A lone cysteine sits among the strands of the site we are looking at, on a surface it shares with leucines and a good many aspartates. Our target is a calcium-binding protein from Cyanophyceae.

Here is its sequence: MSRIHGTPKDDYIEATEGDDVIFGYAGDDTLVGKEGNDIIHGGLGNDLIHGGEGEDTLFGEDGDDCLLGGEKRDRLFGGDGDDTLIGGKDSDRLFGGRGNDIYVYSPGDGFDTIEDESGTDILRLKHILSNEVSVDFAIGGWLCVSYRDQPIVKMRGVEFIHTEDGCFTVAQWLKR

And here is our starting design, a 64-residue minibinder that meets it with two helices and the loop between them: DEEEMNREFEERLKQNHENMEKVVEILKEDNIRAVDWIREHFKKMVDKARAKHRERIREYRRRQ

The two are predicted to dock like this:
Amino acid sequence: MSRIHGTPKDDYIEATEGDDVIFGYAGDDTLVGKEGNDIIHGGLGNDLIHGGEGEDTLFGEDGDDCLLGGEKRDRLFGGDGDDTLIGGKDSDRLFGGRGNDIYVYSPGDGFDTIEDESGTDILRLKHILSNEVSVDFAIGGWLCVSYRDQPIVKMRGVEFIHTEDGCFTVAQWLKR
Amino acid sequence: DEEEMNREFEERLKQNHENMEKVVEILKEDNIRAVDWIREHFKKMVDKARAKHRERIREYRRRQ
Repeated sequence: MSRIHGTPKDDYIEATEGDDVIFGYAGDDTLVGKEGNDIIHGGLGNDLIHGGEGEDTLFGEDGDDCLLGGEKRDRLFGGDGDDTLIGGKDSDRLFGGRGNDIYVYSPGDGFDTIEDESGTDILRLKHILSNEVSVDFAIGGWLCVSYRDQPIVKMRGVEFIHTEDGCFTVAQWLKR
Repeated sequence: DEEEMNREFEERLKQNHENMEKVVEILKEDNIRAVDWIREHFKKMVDKARAKHRERIREYRRRQ
């Protein structure tokens, strides 16, 4: 396991193919984990983080960050700021944190769990039409989002679900 | 000076754009569903950076 440190400036860091820990610190960083089960800290600034292959854990921290899990089961923590979280393939856990966050889901992304703390947050369903989606209550105050009758997302703390053809509040979805 | 500050700022944006494009190329090879969102993130980041740079230039001018 390697530990890789950036600087207070805008950095570009590619980790090794092994399990790595990356610290971006300050600056608007671009951090790429590549292969291995990586842990990546964006730090301050508006960071772009790509976990790559393997089971990664990504922390955007402060700033408006873009987190891409990649393949396999990832955990994505947006932190403070207006973040975009893209779990990618396989079942991911996504935590937007504070601010106005966007979660991006595409067909084939598996079953994701989304938990958001505060703000106005959006689940964006790419390449999915509104007539293919249903939203139901689940146990514990969660919502279950299904695509063509298959559960795709379990979520709470998200206020909007946007499809290719429509933008609706969760309340509007529940009335459908 | 101010001209140097502007040149350094523009070079930083150029470098960040090149770094973003490296990630886009990785995603295009595997699955490009996220490319639009990365470009949108970069655009927002550039807009905020330009606003911050304008304030830095204003502060520099006040101290001269």

All the structures and binding effects that follow are computed estimates, which experiments would have to confirm. Each mutant is built on the best binder so far, which I call the reference, and is compared with it.

We begin with the Ala34→Ile and Lys48→His mutant, and we drop it: it is predicted to bind worse. In the reference, Ala34 in the loop grazes the target's Leu68 and Ile86, while Lys48 in the second helix forms a salt bridge with target Asp64. The mutant cannot be placed reliably, so crowding in the loop and a lost charge pair are only possible explanations.

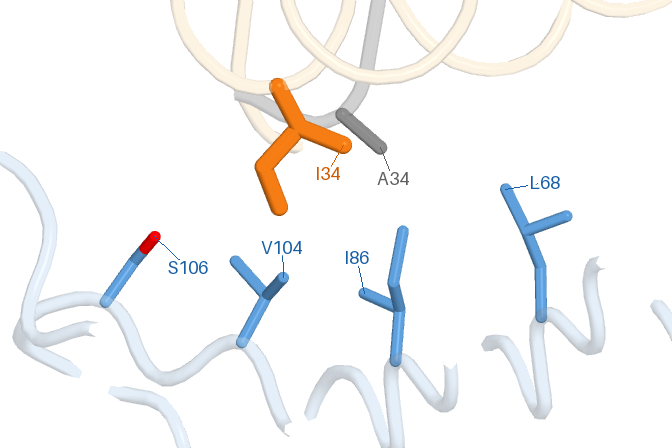
Ala34→Ile is shown with the old side chain gray, the new one orange, and target Leu68, Ile86, Val104 and Ser106 blue. Here and below, any dashes link polar atoms that lie close in one sampled model; some don't hold up in repeat predictions, and the text doesn't count them.

For Asn19→His, in the first helix, we compute weaker binding. The asparagine rests against the target's Tyr12 and Thr30. With histidine there is no trustworthy arrangement of the complex, so contacts cannot tell us why, and we keep asparagine.

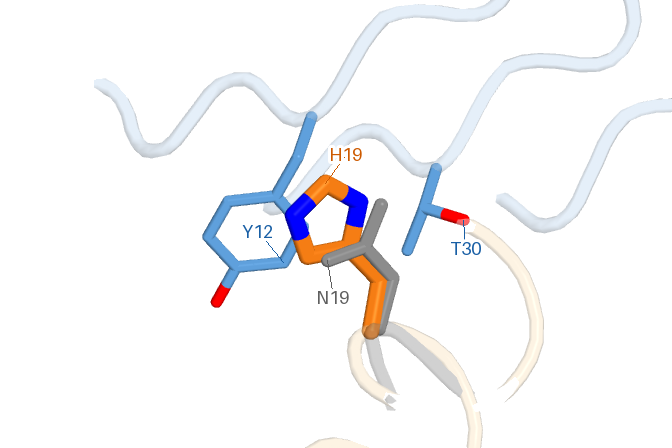
Asn19→His is laid onto the reference's pose beside target Tyr12 and Thr30.

Modelled with the target, the Ala34→Ser and Trp37→Ile mutant seems a far stronger binder. Serine makes the same faint contacts as alanine. In the second helix, Ile37 keeps the tryptophan's contacts with target Ile86, Val104 and Lys126 but gives up Ile102 and Arg124. Meanwhile, the binder's Asp36 and Glu40 gain salt bridges to target Lys126 and Arg124, respectively. Perhaps a smaller side chain lets those charges meet, though we cannot separate the mutations. Both go into the new reference.

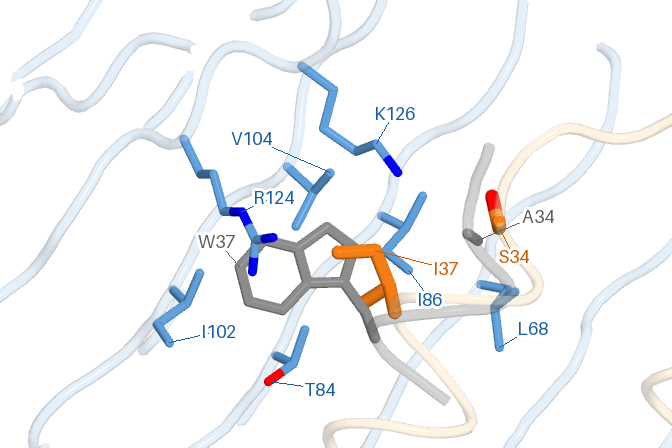
Trp37→Ile and Ala34→Ser appear with target Leu68, Ile86, Val104, Arg124 and Lys126.

Against that reference, the Lys22→Arg and Glu40→Met mutant ranks far lower for predicted binding. In the first helix, Arg22 stays against target Tyr12 and pairs with Glu14, but also approaches the target's positively charged Lys34. Methionine cannot maintain the salt bridge to target Arg124, and the binder's Arg12 and Asn16 lose contacts with target Asp10. The losses apparently outweigh the gains.

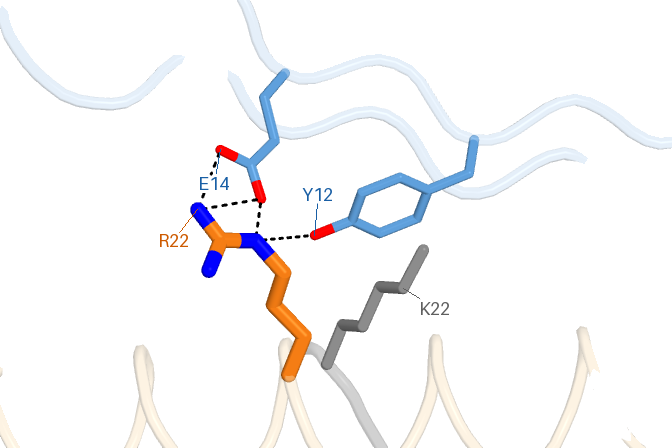
Lys22→Arg is seen beside target Tyr12 and Glu14.

The His41→Trp mutant is a keeper, predicted to bind far better. Histidine, in the second helix, lies against the target's Asp65 and our cysteine, Cys66, and hydrogen-bonds to the backbone of target Asp64. Tryptophan preserves all of this and also reaches the target's Asn46, Asp47 and Leu48. Its larger ring system still offers an NH donor while covering more surface, which probably explains the gain.

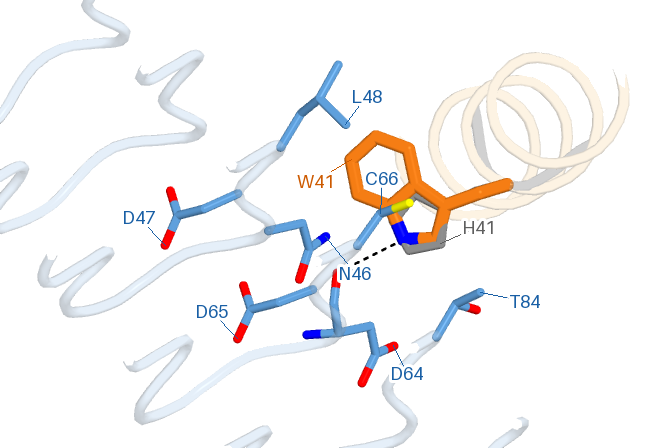
His41→Trp is shown among target Asn46, Asp47, Leu48, Asp64, Asp65 and Cys66.

For Ile38→Val, computed binding is essentially unaltered. Either side chain reaches from the second helix to the target's Leu48 and Leu68, so the extra carbon of isoleucine seems dispensable. With nothing gained, the reference keeps Ile38.

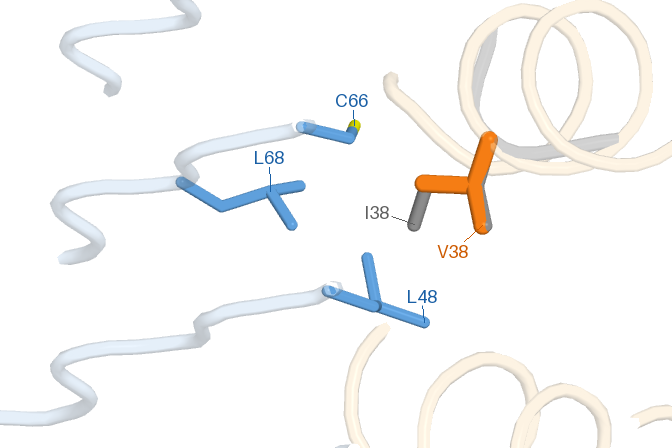
Ile38→Val appears with target Leu48, Cys66 and Leu68.

In the modelled complex, the Arg33→Asp and Ser34→Ala mutant looks like a stronger binder. Arg33, in the loop, hydrogen-bonds to the backbone of target Pro107. Aspartate instead makes a salt bridge and a backbone hydrogen bond with target Lys126, and a hydrogen bond with His127 next door. The restored Ala34 settles against target Ile86. An acid facing a lysine and a methyl facing a hydrocarbon could each help, and we carry both forward.

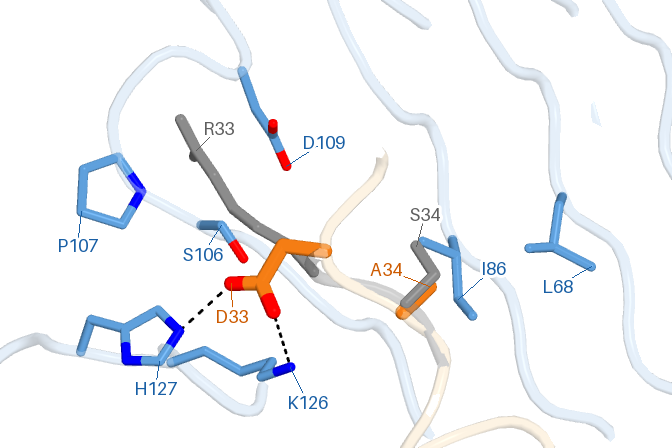
Arg33→Asp and Ser34→Ala are drawn with target Ile86, Pro107, Lys126 and His127.

Compared with this reference, the Asn19→Tyr mutant ranks about equally for predicted binding. Tyrosine retains contact with the target's Tyr12 and Thr30 and adds Asp11, to no evident benefit, so Asn19 stays. Notice that a large ring fits here, which makes size alone an unlikely reason for the histidine result.

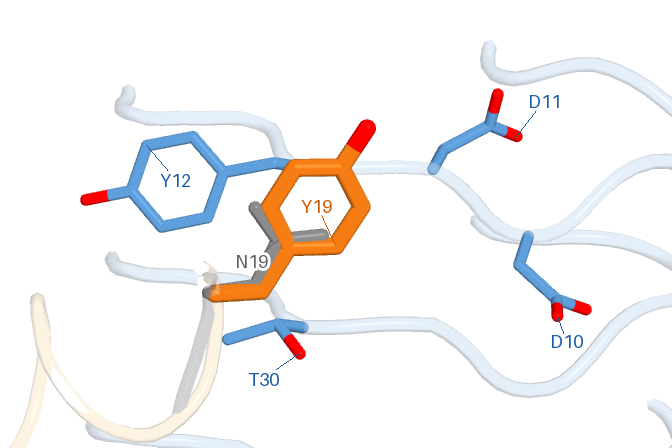
Asn19→Tyr is shown beside target Asp10, Asp11, Tyr12 and Thr30.

The Ile38→Phe and Lys48→Asn mutant is one to drop, expected to bind far worse. Phenylalanine still meets target Leu48 but loses Leu68, suggesting that a flat ring suits these leucines less well than a branched chain. Asparagine, short and neutral, trades the salt bridge with target Asp64 for a glancing contact. Either mutation, or both, could be responsible.

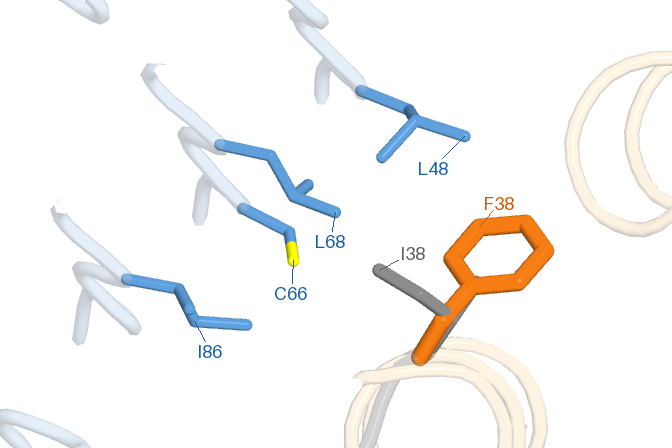
Ile38→Phe is seen with target Leu48, Cys66, Leu68 and Ile86.

For Asn19→Phe with Trp41→Leu, we compute much weaker binding. Phe19 touches the same target residues as the tolerated tyrosine, so suspicion falls on position 41. Leucine reaches only the target's Cys66 and Thr84, giving up tryptophan's broad coverage, and its side chain has no donor for the backbone of target Asp64. The reference stands.

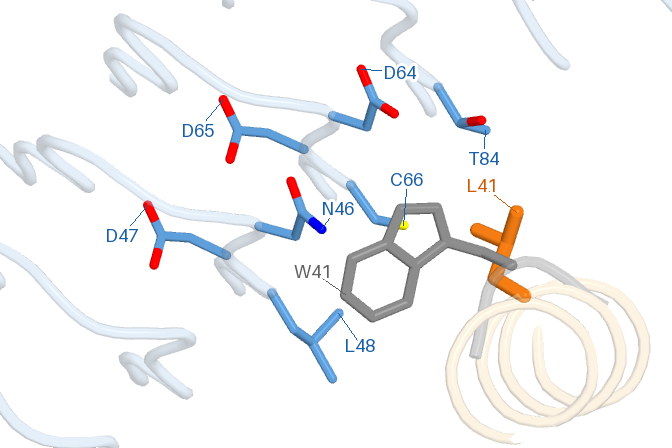
Trp41→Leu appears among target Asn46, Leu48, Asp64, Cys66 and Thr84.

Modelled on the target, the Met20→Arg and Ile32→Val mutant seems no different as a binder. In the first helix, arginine leans on target Leu48 as methionine does, presumably through its hydrocarbon stem. In the loop, Ile32 only brushes target His50, so there is little to lose when valine finds no lasting partner. We take neither mutation.

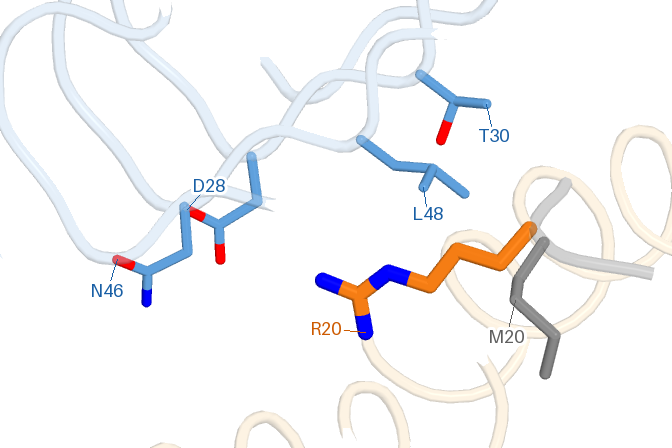
Met20→Arg is drawn with target Asp28, Thr30, Asn46 and Leu48.

Set against the reference, the Ala34→Val and Trp41→Gln mutant ranks lower for predicted binding. Valine keeps the contact with target Ile86. Glutamine hydrogen-bonds to target Thr84 but leaves the surface that tryptophan covers, and the binder's Asp33 loses its bonds to target Lys126. A new polar contact seems too little compensation, although we cannot say how much each mutation costs.

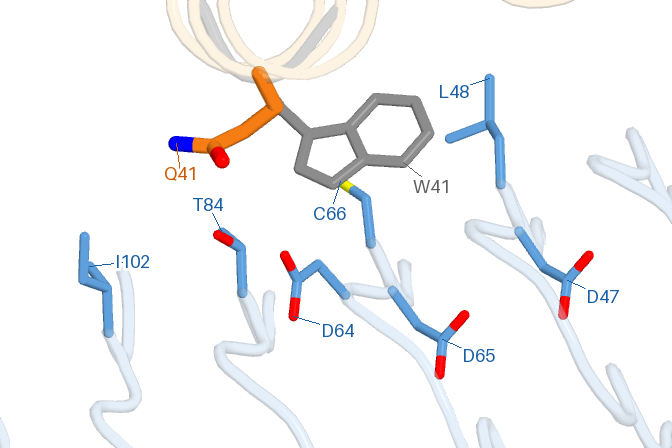
Trp41→Gln is shown with target Leu48, Asp64, Asp65, Cys66 and Thr84.

The Asn19→Tyr and Met45→Asn mutant brings no real gain or loss in predicted binding. Tyrosine again adds target Asp11. In the second helix, Met45 touches the target's Asn46 and Asp64, whereas the shorter asparagine reaches only Asn46. Methionine's extra reach appears unnecessary, at least alongside Tyr19, and the reference is unchanged.

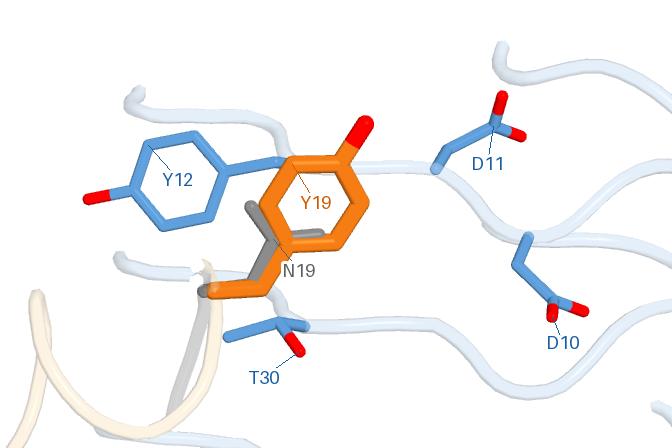
Asn19→Tyr appears next to target Asp10, Asp11, Tyr12 and Thr30.

For Met20→Gln, computed binding is about the same. Glutamine lies against target Leu48, just as methionine and arginine do, so this contact seems to accept quite different chemistry at the tip of the side chain. Met20 stays.

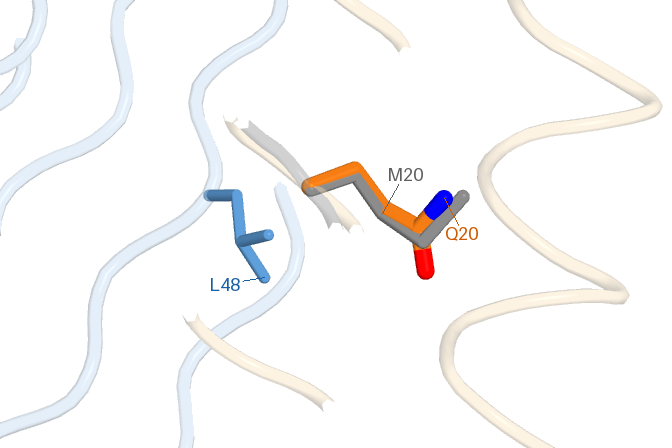
Met20→Gln is seen beside target Leu48.

In the model, the Ile26→Gln and Trp41→His mutant appears to be a weaker binder. Ile26, in the first helix, skims the target's Glu14, Val32 and His50, while glutamine hydrogen-bonds to target Tyr12 and Glu14. But His41 retreats to target Asp65 and Cys66, here without the backbone hydrogen bond. We have seen tryptophan outperform histidine as a single mutation, so this reversal is the likely cause. We keep neither change.

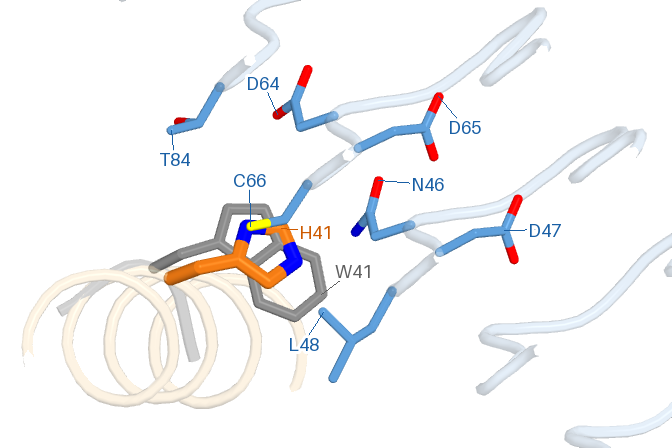
Trp41→His is drawn among target Asn46, Asp47, Leu48, Asp64, Asp65 and Cys66.

Next to the reference, the Arg12→Phe mutant ranks far lower for predicted binding. From the first helix, arginine forms salt bridges with the target's Asp10 and Asp28. Phenylalanine hardly reaches Asp10, the binder's Asn16 loses its hydrogen bond to that same aspartate, and binder Asn19 parts from target Thr30. I infer that the positive charge anchors this stretch of helix to the acidic loops, as a nonpolar ring cannot.

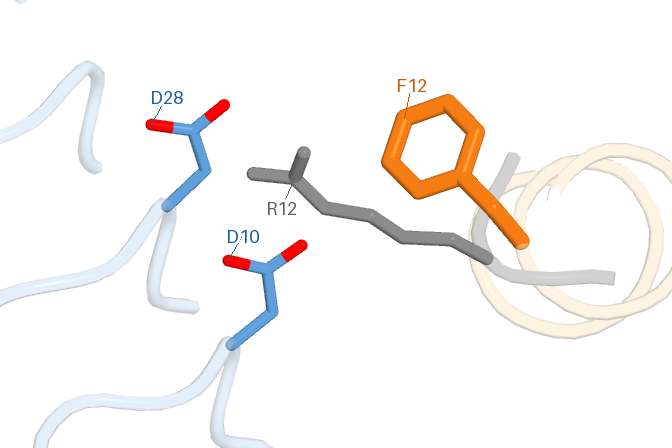
Arg12→Phe is shown with target Asp10 and Asp28.

The Asp33→Thr and Ile37→Arg mutant is dropped, since it is predicted to bind worse. Threonine keeps the hydrogen bond to target His127 but merely touches Lys126. Arg37 still contacts target Ile86 and Val104, yet brings a positive charge close to the target's Arg124 and Lys126, and the binder's Asp36 loses its salt bridge. Both mutations plausibly spoil the charge match with this basic patch.

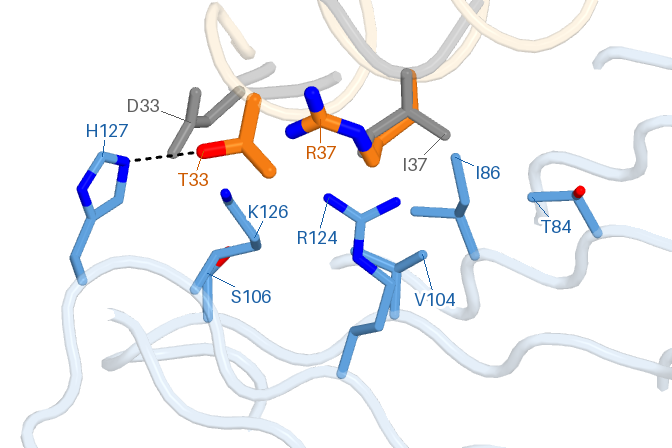
Ile37→Arg and Asp33→Thr appear with target Ile86, Val104, Arg124, Lys126 and His127.

For Met20→Ala with Lys22→Arg, we compute roughly unaltered binding, and the reference stays. Alanine nearly loses touch with target Leu48, again suggesting that position 20 contributes little. Arginine rests on target Tyr12 as lysine does. Its tolerance here points toward Glu40→Met in the earlier large loss, though Arg22 makes different contacts in that mutant.

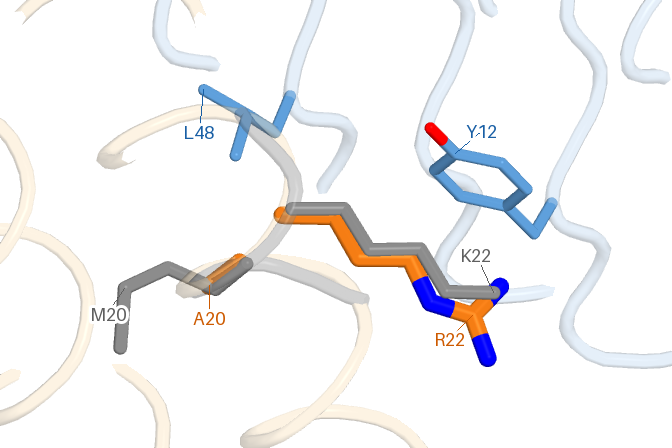
Lys22→Arg and Met20→Ala are seen with target Tyr12 and Leu48.

That leaves the design carrying Arg33→Asp, Trp37→Ile and His41→Trp as the best of the series, with position 34 back at alanine. It is predicted to bind far better than the start, and its interface is modelled with confidence.

Here is its sequence: DEEEMNREFEERLKQNHENMEKVVEILKEDNIDAVDIIREWFKKMVDKARAKHRERIREYRRRQ

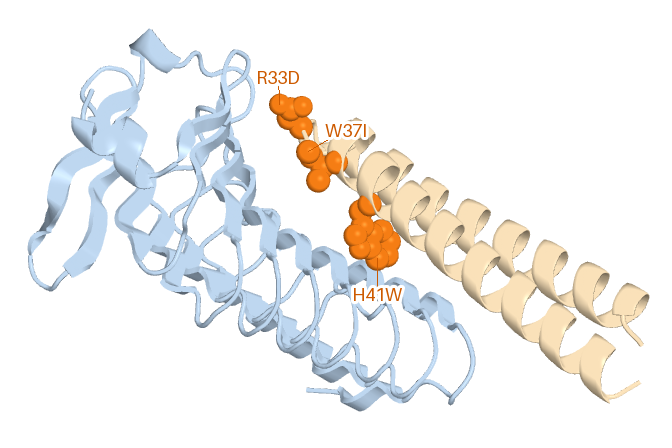
The whole final complex is shown with the target pale blue, the binder pale orange, and the side chains that differ from the start as orange spheres.

So what does this target want from a binder? Over its Cys66, the predictions favor tryptophan at binder position 41, combining a broad ring with a hydrogen bond to the target backbone. They favor compact hydrophobic side chains nearby: isoleucine at 37 against target Ile86 and Val104, isoleucine or valine at 38 against target Leu48 and Leu68, and, less certainly, alanine at 34.

Around these, they favor complementary charges. The binder's Arg12 and Lys48 face target aspartates, while its Asp33, Asp36 and Glu40 face the target's Arg124 and Lys126. Of these charges, only Arg12 is tested alone. Binder positions 20, 22, 32 and 45 look more forgiving, and 19 accepts asparagine or tyrosine.

The predictions argue against a smaller side chain at 41, a nonpolar ring at 12 and histidine at 19. On the less direct evidence of paired mutations, they also discourage great bulk or positive charge at 37, an aromatic ring at 38, and giving up the salt bridges at 33, 40 and 48.